Scientist: The target is the HYDIN/VesB/CFA65-like Ig-like domain-containing protein from Syntrophorhabdaceae bacterium PtaU1.Bin034.

Target sequence: MLGKHTLAPHEKTSLTIIFNTAGLPGPFRKTATMGTKNPDQGELEVTIQGTVKEAPCAKIKATPRRIDLGGVSEGTAVRRKLTIANTGTLPLIITRIFMKSTGAAVHAASAQKPMTIAAGSEQTIECVITADRPKGQYQDAIMFESNAKNAPKGGYVIMVRNDGG

Starting nanobody, numbered sequentially: EVQLVESGGGVVQPGGSLRLSCVASRIVYSDDGMAWYRQTPGNQRDWLATIGDPEMTAYADSVKGRFTVSRDNAKNTVYLQMNSLRPEDTALYYCRDQDEDYWGQGTLVTVSS

In silico complex, binder last:
């Protein structure tokens, strides 16, 4: 943003450019163009370039990416295994693993007793999932609350169905 | 390296609609999910929707019923159809592959009267 839109002769102003580098490691190049009313210069171009280095962080990767409960009757609890990997360089700290539709925990991890996975390691857990709607109508997701950079605010999901496939 | 390019943002009045596109630069090996997020200044990115294969979808409560995620695998493209837009939907919108730690540059949506 320009500090002023109109300048007297020889007056100076500032230009503030905000570039969000989160999640964008590697080289970047951005150009901003400003129009002027100066008949000798119609447009001014400012280029910002450089390289964004990835900061140390925790990252989550869970498998399988989808779960089918096997066509069980509504209300049946089913056990399924998940393997949770930390593909980052800092400890992955998980404070909640839960069903999106109900908020019900599917694992004991909590803010008071979190699940911690060291960098480059993985852990297999067992989740208990109940289909709470008729077969074929059930679609839900398992979500994670964690410090994973790649999954802010529960954006990493494992899809869950009950189709019997 | 896979790059994702969001587009379709713009200025729209409350109640209006926009369709965002997310095009991958080459075939993405992860079939497990493409997700949409949005971000306002000074805040973390908020998850909005995820689409898996074959069209399993999940939505944040704040957008369920108003936003629809879809994909066209032949075009390596994921869409976000946004209806009934509100001023609070004003944000920079991002797509990403759920298993990768890189984000597109985003597309700006402004909802104002």
């Amino acid at each position: 943003m320009l500090g002023k839109h109109t300048l007297a002769p020889h007056e100076k102003t500032s230009l503030t450019i905000i570039f969000n580098t989160a999640g964008l490691p590697g080289p970047f190049r951005k150009t901003a163009t400003m129009g002027t009313k100066n008949p000798d210069q119609g447009e001014l171009e400012v280029t910002i370039q450089g390289t964004v280095k990835e900061a140390p962080c925790a990252k989550i990767k869970a498998t399988p990416r989808r779960i089918d409960l096997g066509g069980v009757s509504e209300g049946t609890a089913v056990r399924r295994k998940l393997t949770i990997a930390n593909t980052g360089t800092l400890p992955l700290i998980i404070t909640r693993i839960f069903m999106k539709s109900t908020g019900a925990a599917v694992h004991a991890a909590s803010a008071q007793k979190p699940m911690t996975i060291a960098a480059g390691s993985e852990q297999t857990i067992e989740c208990v999932i109940t289909a709470d709607r008729p077969k074929g109508q059930y679609q839900d997701a398992i979500m994670f609350e964690s410090n994973a950079k790649n999954a802010p605010k529960g954006g990493y999901v494992i899809m869950v169905r009950n189709d019997g496939g | 390296e896979v790059q994702l390019v969001e587009s379709g943002g713009g200025v729209v009045q409350p109640g209006g609609s926009l369709r965002l596109s997310c095009v991958a630069s080459r075939i993405v090996y992860s079939d497990d999910g493409m997700a949409w997020y949005r971000q306002t200044p000074g805040n973390q990115r908020d998850w909005l929707a995820t689409i898996g294969d074959p069209e399993m979808t999940a939505y944040a409560d704040s957008v369920k019923g108003r936003f629809t995620v879809s994909r066209d695998n032949a075009k390596n493209t994921v869409y976000l159809q946004m209806n009934s837009l509100r001023p609070e939907d004003t944000a920079l919108y991002y797509c990403r592959d759920q298993d990768e730690d890189y984000w597109g540059q985003g597309t700006l949506v402004t909802v104002s009267s």

Colleague: All the structures and binding effects here are computed, not measured.

Scientist: In the nanobody's CDR3, Asp99 forms a salt bridge with target Arg65 and a hydrogen bond with Tyr156. What does Asp99 to Asn do to the interaction?

Colleague: It loosens the predicted interaction, so we keep the starting design. Asn only grazes target Lys61 and Tyr156. The shape is similar, so the missing negative charge probably explains the loss.

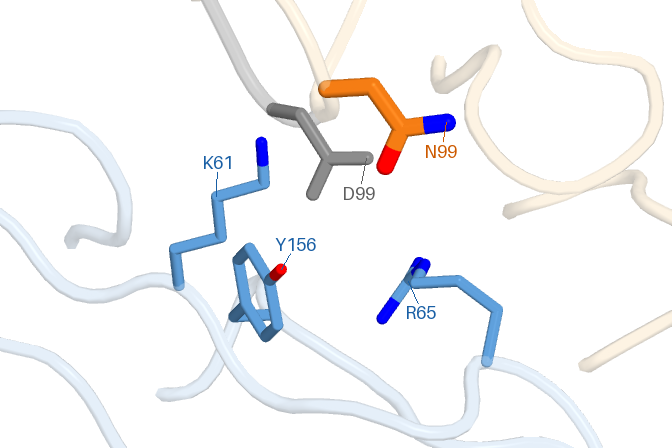
Asp99 to Asn beside target Lys61, Arg65 and Tyr156, with the old side chain gray, the new orange and target residues blue. Here and below, any dashes link polar atoms that lie close in one sampled model; the description keeps to bonds found in a majority of the models.

Scientist: Asp32 in CDR1 meets target Arg65 through a salt bridge and a backbone hydrogen bond. Does Asp32 to Glu bind less well?

Colleague: No, just as well in the predictions, and Asp stays. Glu hardly reaches Arg65, but binder Asp97 picks up a salt bridge there, which may compensate.

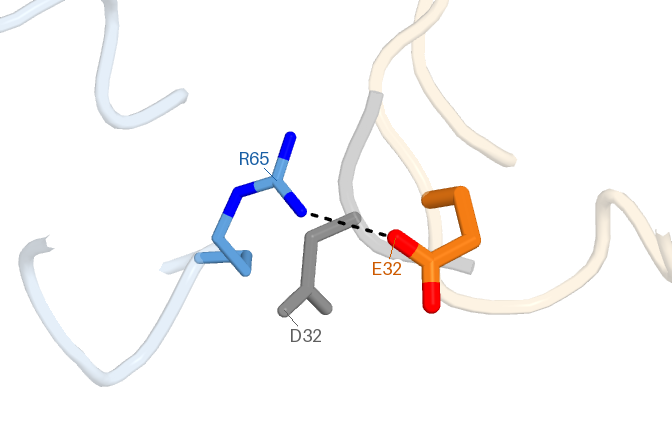
Asp32 to Glu near target Arg65.

Scientist: Asp101 in CDR3 pairs with target Lys59 but lies near the like-charged Glu54. Does Asp101 to Ile outperform the working design?

Colleague: It does, as modelled, and becomes the working design. Ile rests against target Glu54, Lys59, Lys149 and Asn150, while binder Gln98 and Asp99 gain backbone hydrogen bonds to Asn150. Removing repulsion and covering the lysines' hydrocarbon stems seems to outweigh losing the salt bridges of both Asp101 and Asp32.

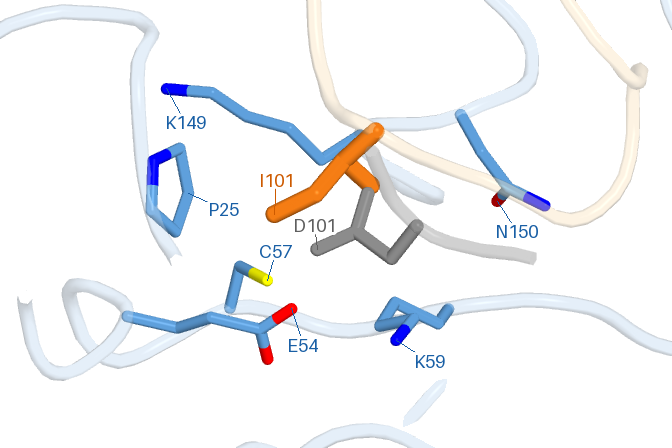
Asp101 to Ile among target Glu54, Lys59, Lys149 and Asn150.

Scientist: Gly33 in CDR1 has no lasting target contact. Give me a call on Gly33 to Leu: keep, cut or indifferent?

Colleague: Indifferent; predicted binding is flat, so Gly stays. Leu reaches target Arg65 and Met159, but binder Tyr37 loses a hydrogen bond and Met56 loses some packing. The gains and losses may cancel.

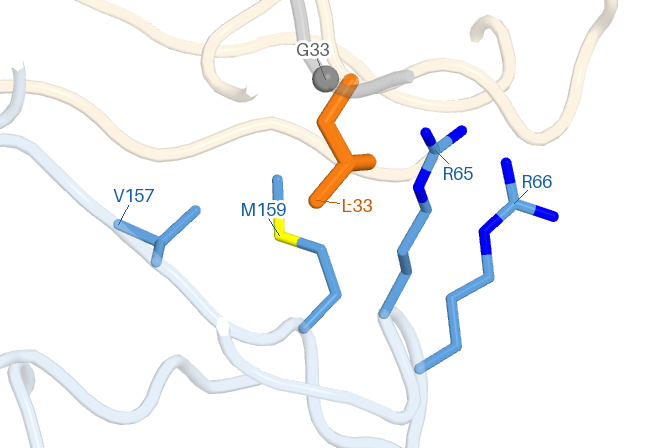
Gly33 to Leu with target Arg65, Arg66, Val157 and Met159.

Scientist: Our Ile101 lies against target Glu54, Lys59, Lys149 and Asn150. Is Ile101 to Val expected to enhance or reduce affinity?

Colleague: It is expected to do neither, and Ile stays. Val touches the same residues, so a smaller branched hydrophobe apparently suffices.

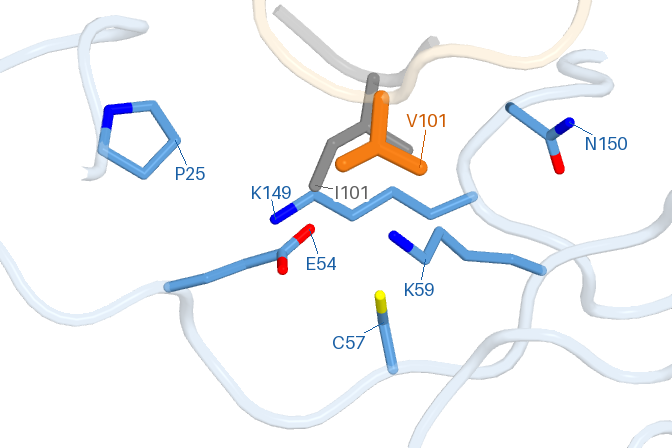
Ile101 to Val among target Glu54, Lys59, Lys149 and Asn150.

Scientist: Ser30 in CDR1 makes no steady contact, and Ala58 in CDR2 touches target Met159. What do Ser30 to Glu and Ala58 to Val do together?

Colleague: They tighten the predicted interaction, and both enter the working design. Glu30 remains unengaged, while Val58 nestles among target Lys100, Ala141, Val157 and Met159. Fuller coverage of that largely nonpolar patch is a plausible reason, though neither replacement is tested alone.

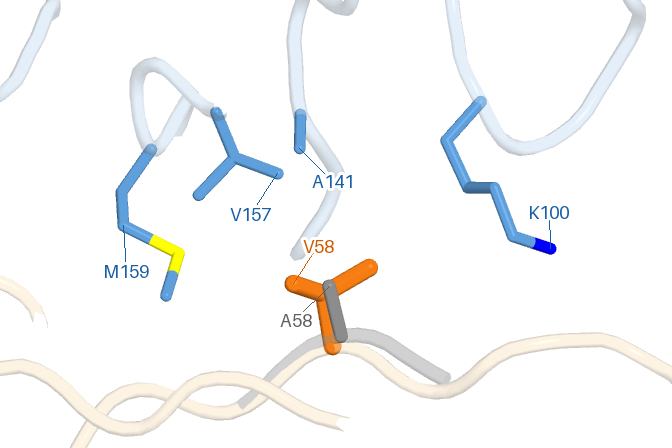
Ala58 to Val with target Lys100, Ala141, Val157 and Met159.

Scientist: Pro54 in CDR2 brushes target Arg161, and Glu100 in CDR3 brushes Asn150. With Pro54 to Glu and Glu100 to His, is binding weaker?

Colleague: No, it is predicted to match, and we take neither. His100 stays marginal, while Glu54 of the binder forms salt bridges with target Arg66 and Arg161. Those may repay little more than the cost of displacing water from the charges.

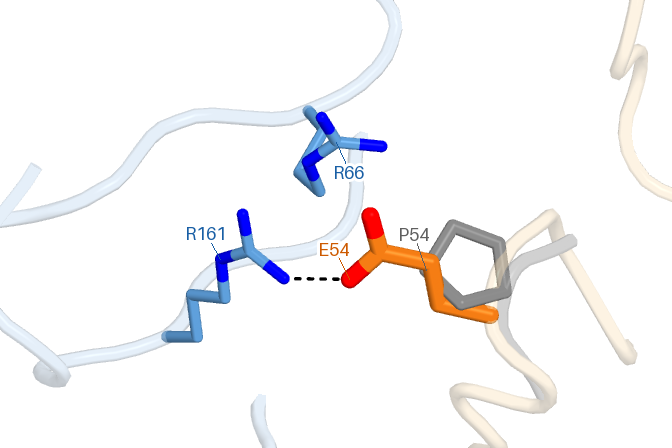
Pro54 to Glu near target Arg66 and Arg161.

Scientist: Our Asp32 now only skims target Arg65. Is it correct that Asp32 to Thr outperforms the working design?

Colleague: No, computed performance is on par, and Asp stays. Thr skims Arg65 too, suggesting that the charge here contributes little.

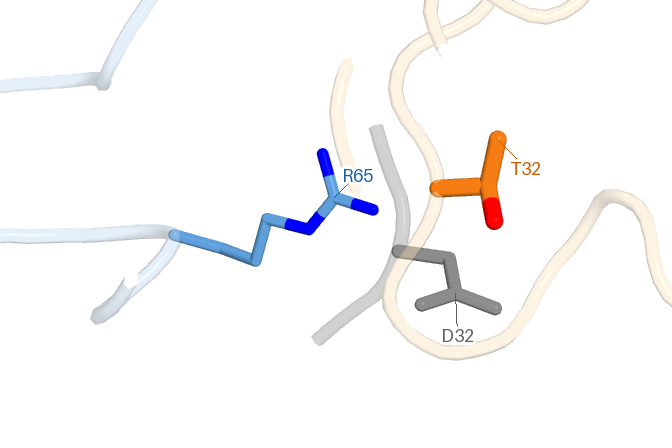
Asp32 to Thr near target Arg65.

Scientist: Gly52 in CDR2 lightly touches target Met159. Keep, cut or indifferent on Gly52 to Ser?

Colleague: Indifferent; modelled binding is level, so Gly remains. Ser seems to fit, but makes only glancing contact with target Arg66 and Met159.

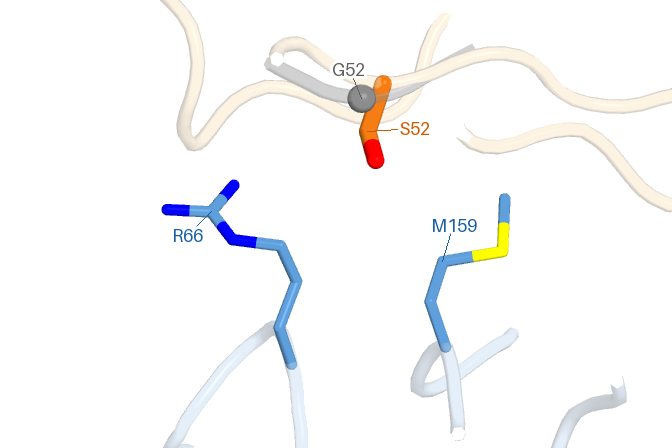
Gly52 to Ser beside target Arg66 and Met159.

Scientist: Our Asp32 and Pro54 sit at the fringes of target Arg65 and Arg161, respectively. Should Asp32 to Glu with Pro54 to Asp enhance or reduce affinity?

Colleague: Neither is expected, and the working design stands. Glu32 drifts out of contact, while Asp54 forms a salt bridge with target Arg66. Again, a new ion pair from this position comes with no evident net gain.

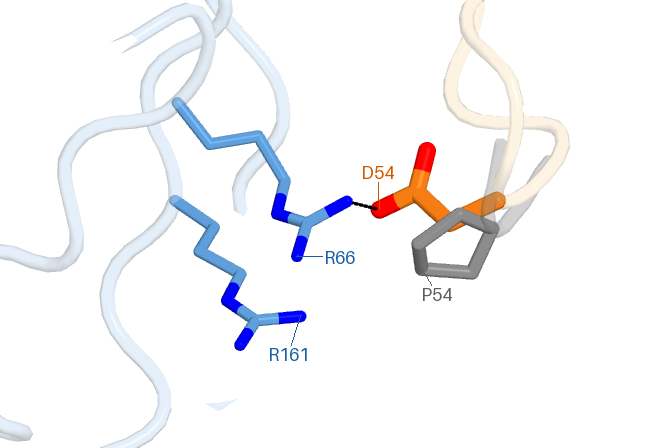
Pro54 to Asp near target Arg66 and Arg161.

Scientist: In CDR2, Thr50 lies against target Val157 and Met159, and Thr57's backbone hydrogen-bonds to Gln139. What do Thr50 to Ile and Thr57 to Val do?

Colleague: They loosen the predicted interaction, so both are dropped. Ile50 touches target Gly155 and Val157 but leaves Met159, and Val57 loses contact. Valine has the same backbone groups as threonine, so the lost bond suggests the loop shifts. Either replacement could be responsible.

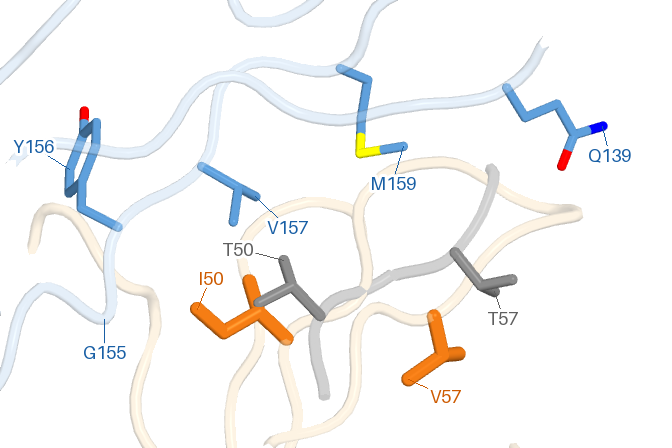
Thr50 to Ile and Thr57 to Val with target Gln139, Gly155, Val157 and Met159.

Scientist: Our Val58 sits among target Lys100, Ala141, Val157 and Met159, and Tyr59's backbone bonds to Lys100. Does the design with Val58 to Tyr and Tyr59 to Asp bind less well?

Colleague: Yes, less well by prediction, and we discard it. Tyr58 adds contact with target Gln139 and a hydrogen bond to Asp140's backbone, and Asp59 keeps the backbone bond. However, binder Asp61 loses its salt bridge with Lys100, and Thr50 leaves Met159. The larger ring or the new charge may disturb its neighbours.

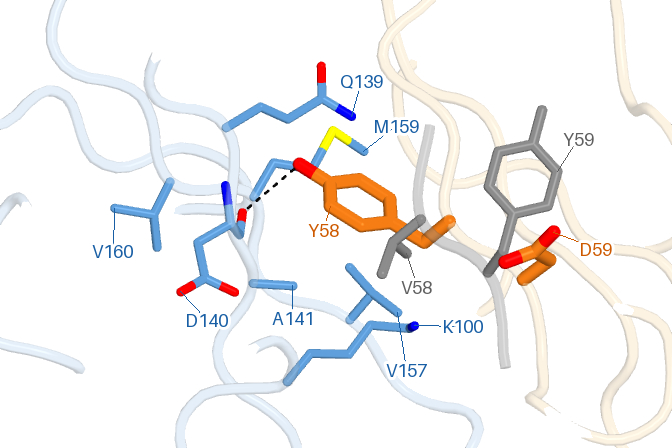
Val58 to Tyr and Tyr59 to Asp with target Lys100, Gln139, Asp140, Ala141 and Met159.

Scientist: Our Thr50 contacts target Val157 and Met159, and Glu100 grazes Asn150. Does Thr50 to Asn with Glu100 to Asn outperform the working design?

Colleague: No, it is predicted to be on par, and we keep neither. Binder Asn50 holds on to Val157 and trades Met159 for a hydrogen bond to target Gly155's backbone, perhaps an even exchange. Asn100 stays peripheral.

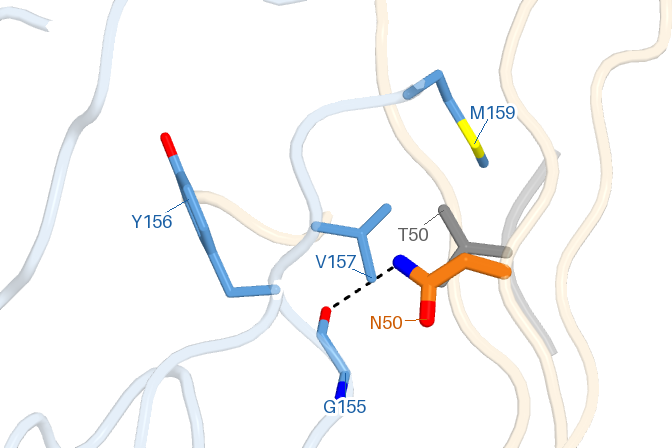
Thr50 to Asn with target Gly155, Tyr156, Val157 and Met159.

Scientist: Our Glu100 has just that faint contact with target Asn150. What is your call on Glu100 to Ser alone?

Colleague: Indifferent; computed binding is flat, and Glu stays. Ser is equally peripheral, so this side chain probably matters little.

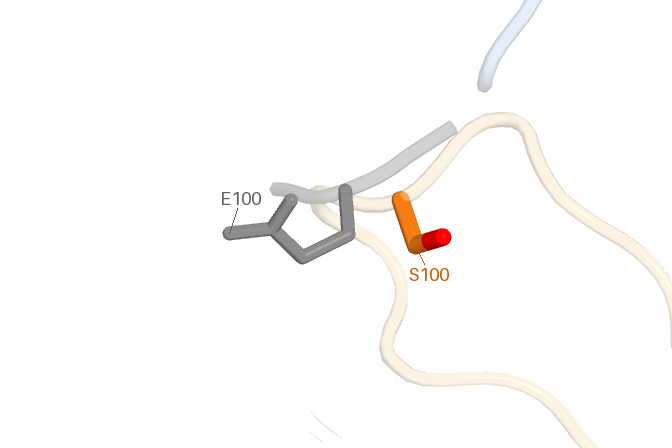
Glu100 to Ser, with no target residue close enough to draw.

Scientist: Our Thr50 meets target Val157 and Met159, while Tyr102 in CDR3 leans on Pro25 and hydrogen-bonds to Glu54. Would Thr50 to Ser with Tyr102 to Ile enhance or reduce affinity?

Colleague: It is expected to do neither, so the working design stands. Ser50 retains only Val157, and Ile102 disengages. Binder Trp47 and Met56 gain contacts with target Gly154 and Val160, which might offset the losses.

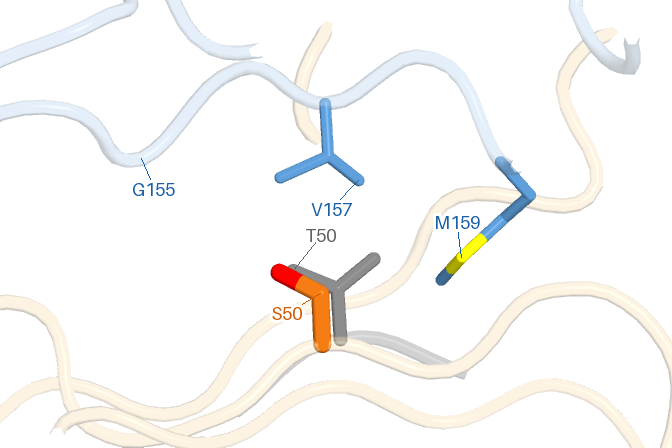
Thr50 to Ser with target Gly155, Val157 and Met159.

Scientist: Our Ile101 covers target Glu54, Lys59, Lys149 and Asn150. What does Ile101 to Pro do to the interaction?

Colleague: The modelled interaction loosens, so Ile stays. Pro only brushes Glu54 and Lys59, and binder Gln98 loses its backbone bond to Asn150. Being nonpolar is apparently insufficient, as the ring reaches less far and may constrain the loop.

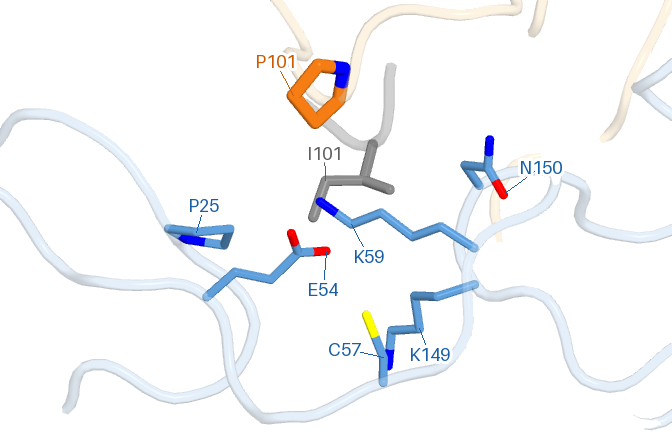
Ile101 to Pro with target Glu54, Lys59, Lys149 and Asn150.

Scientist: Our Tyr102 engages target Pro25 and Glu54. Does Tyr102 to Ile alone bind less well?

Colleague: No, just as well in the predictions, and Tyr remains. Ile scarcely reaches Pro25 and cannot make the side-chain hydrogen bond, so those contacts seem dispensable.

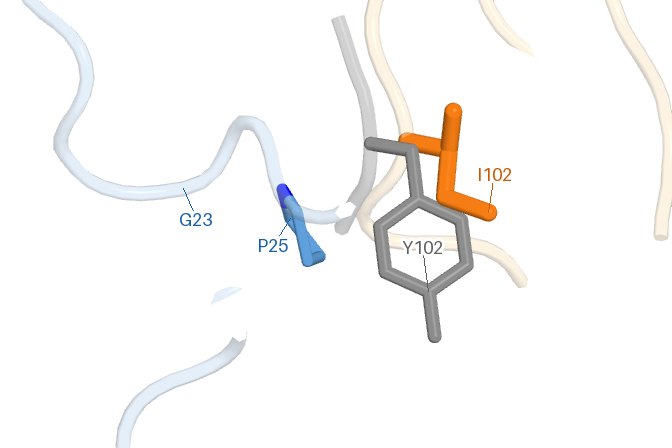
Tyr102 to Ile near target Gly23 and Pro25, with the old binder laid onto the new pose.

Scientist: Which design is best overall?

Colleague: The one carrying Ser30 to Glu, Ala58 to Val and Asp101 to Ile. It is predicted to bind far better than the start, with a confidently modelled interface.

Final sequence: EVQLVESGGGVVQPGGSLRLSCVASRIVYEDDGMAWYRQTPGNQRDWLATIGDPEMTVYADSVKGRFTVSRDNAKNTVYLQMNSLRPEDTALYYCRDQDEIYWGQGTLVTVSS

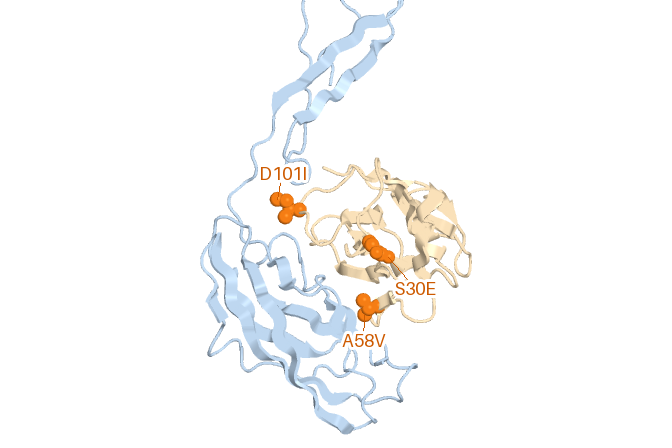
The final complex, with the target pale blue, the binder pale orange and side chains that differ from the start as orange spheres.

Scientist: What does this target want from a binder?

Colleague: In CDR3, the predictions favor an acid at 99, facing target Lys61 and Arg65, and a branched hydrophobe, Ile or Val, at 101 against Lys59 and Lys149. Binder Arg96 and Gln98 hydrogen-bond to target Asn150 and Val157.

Across the target's Ala141, Met143, Val157 and Met159, they favor compact packing, with Val at binder position 58, a modest side chain at 50, and Trp47 and Met56 alongside. The backbones of binder Asp53, Thr57 and Tyr59 secure CDR2, while framework Tyr37, Asp46 and Asp61 engage target Gly155, Lys153 and Lys100, respectively, though these bonds are not tested in isolation.

Binder positions 32, 33, 52, 54, 100 and 102 tolerate the replacements tried, without predicted gain. The predictions argue against Asn at 99, Asp or Pro at 101, and the pairs Ile50 with Val57 and Tyr58 with Asp59.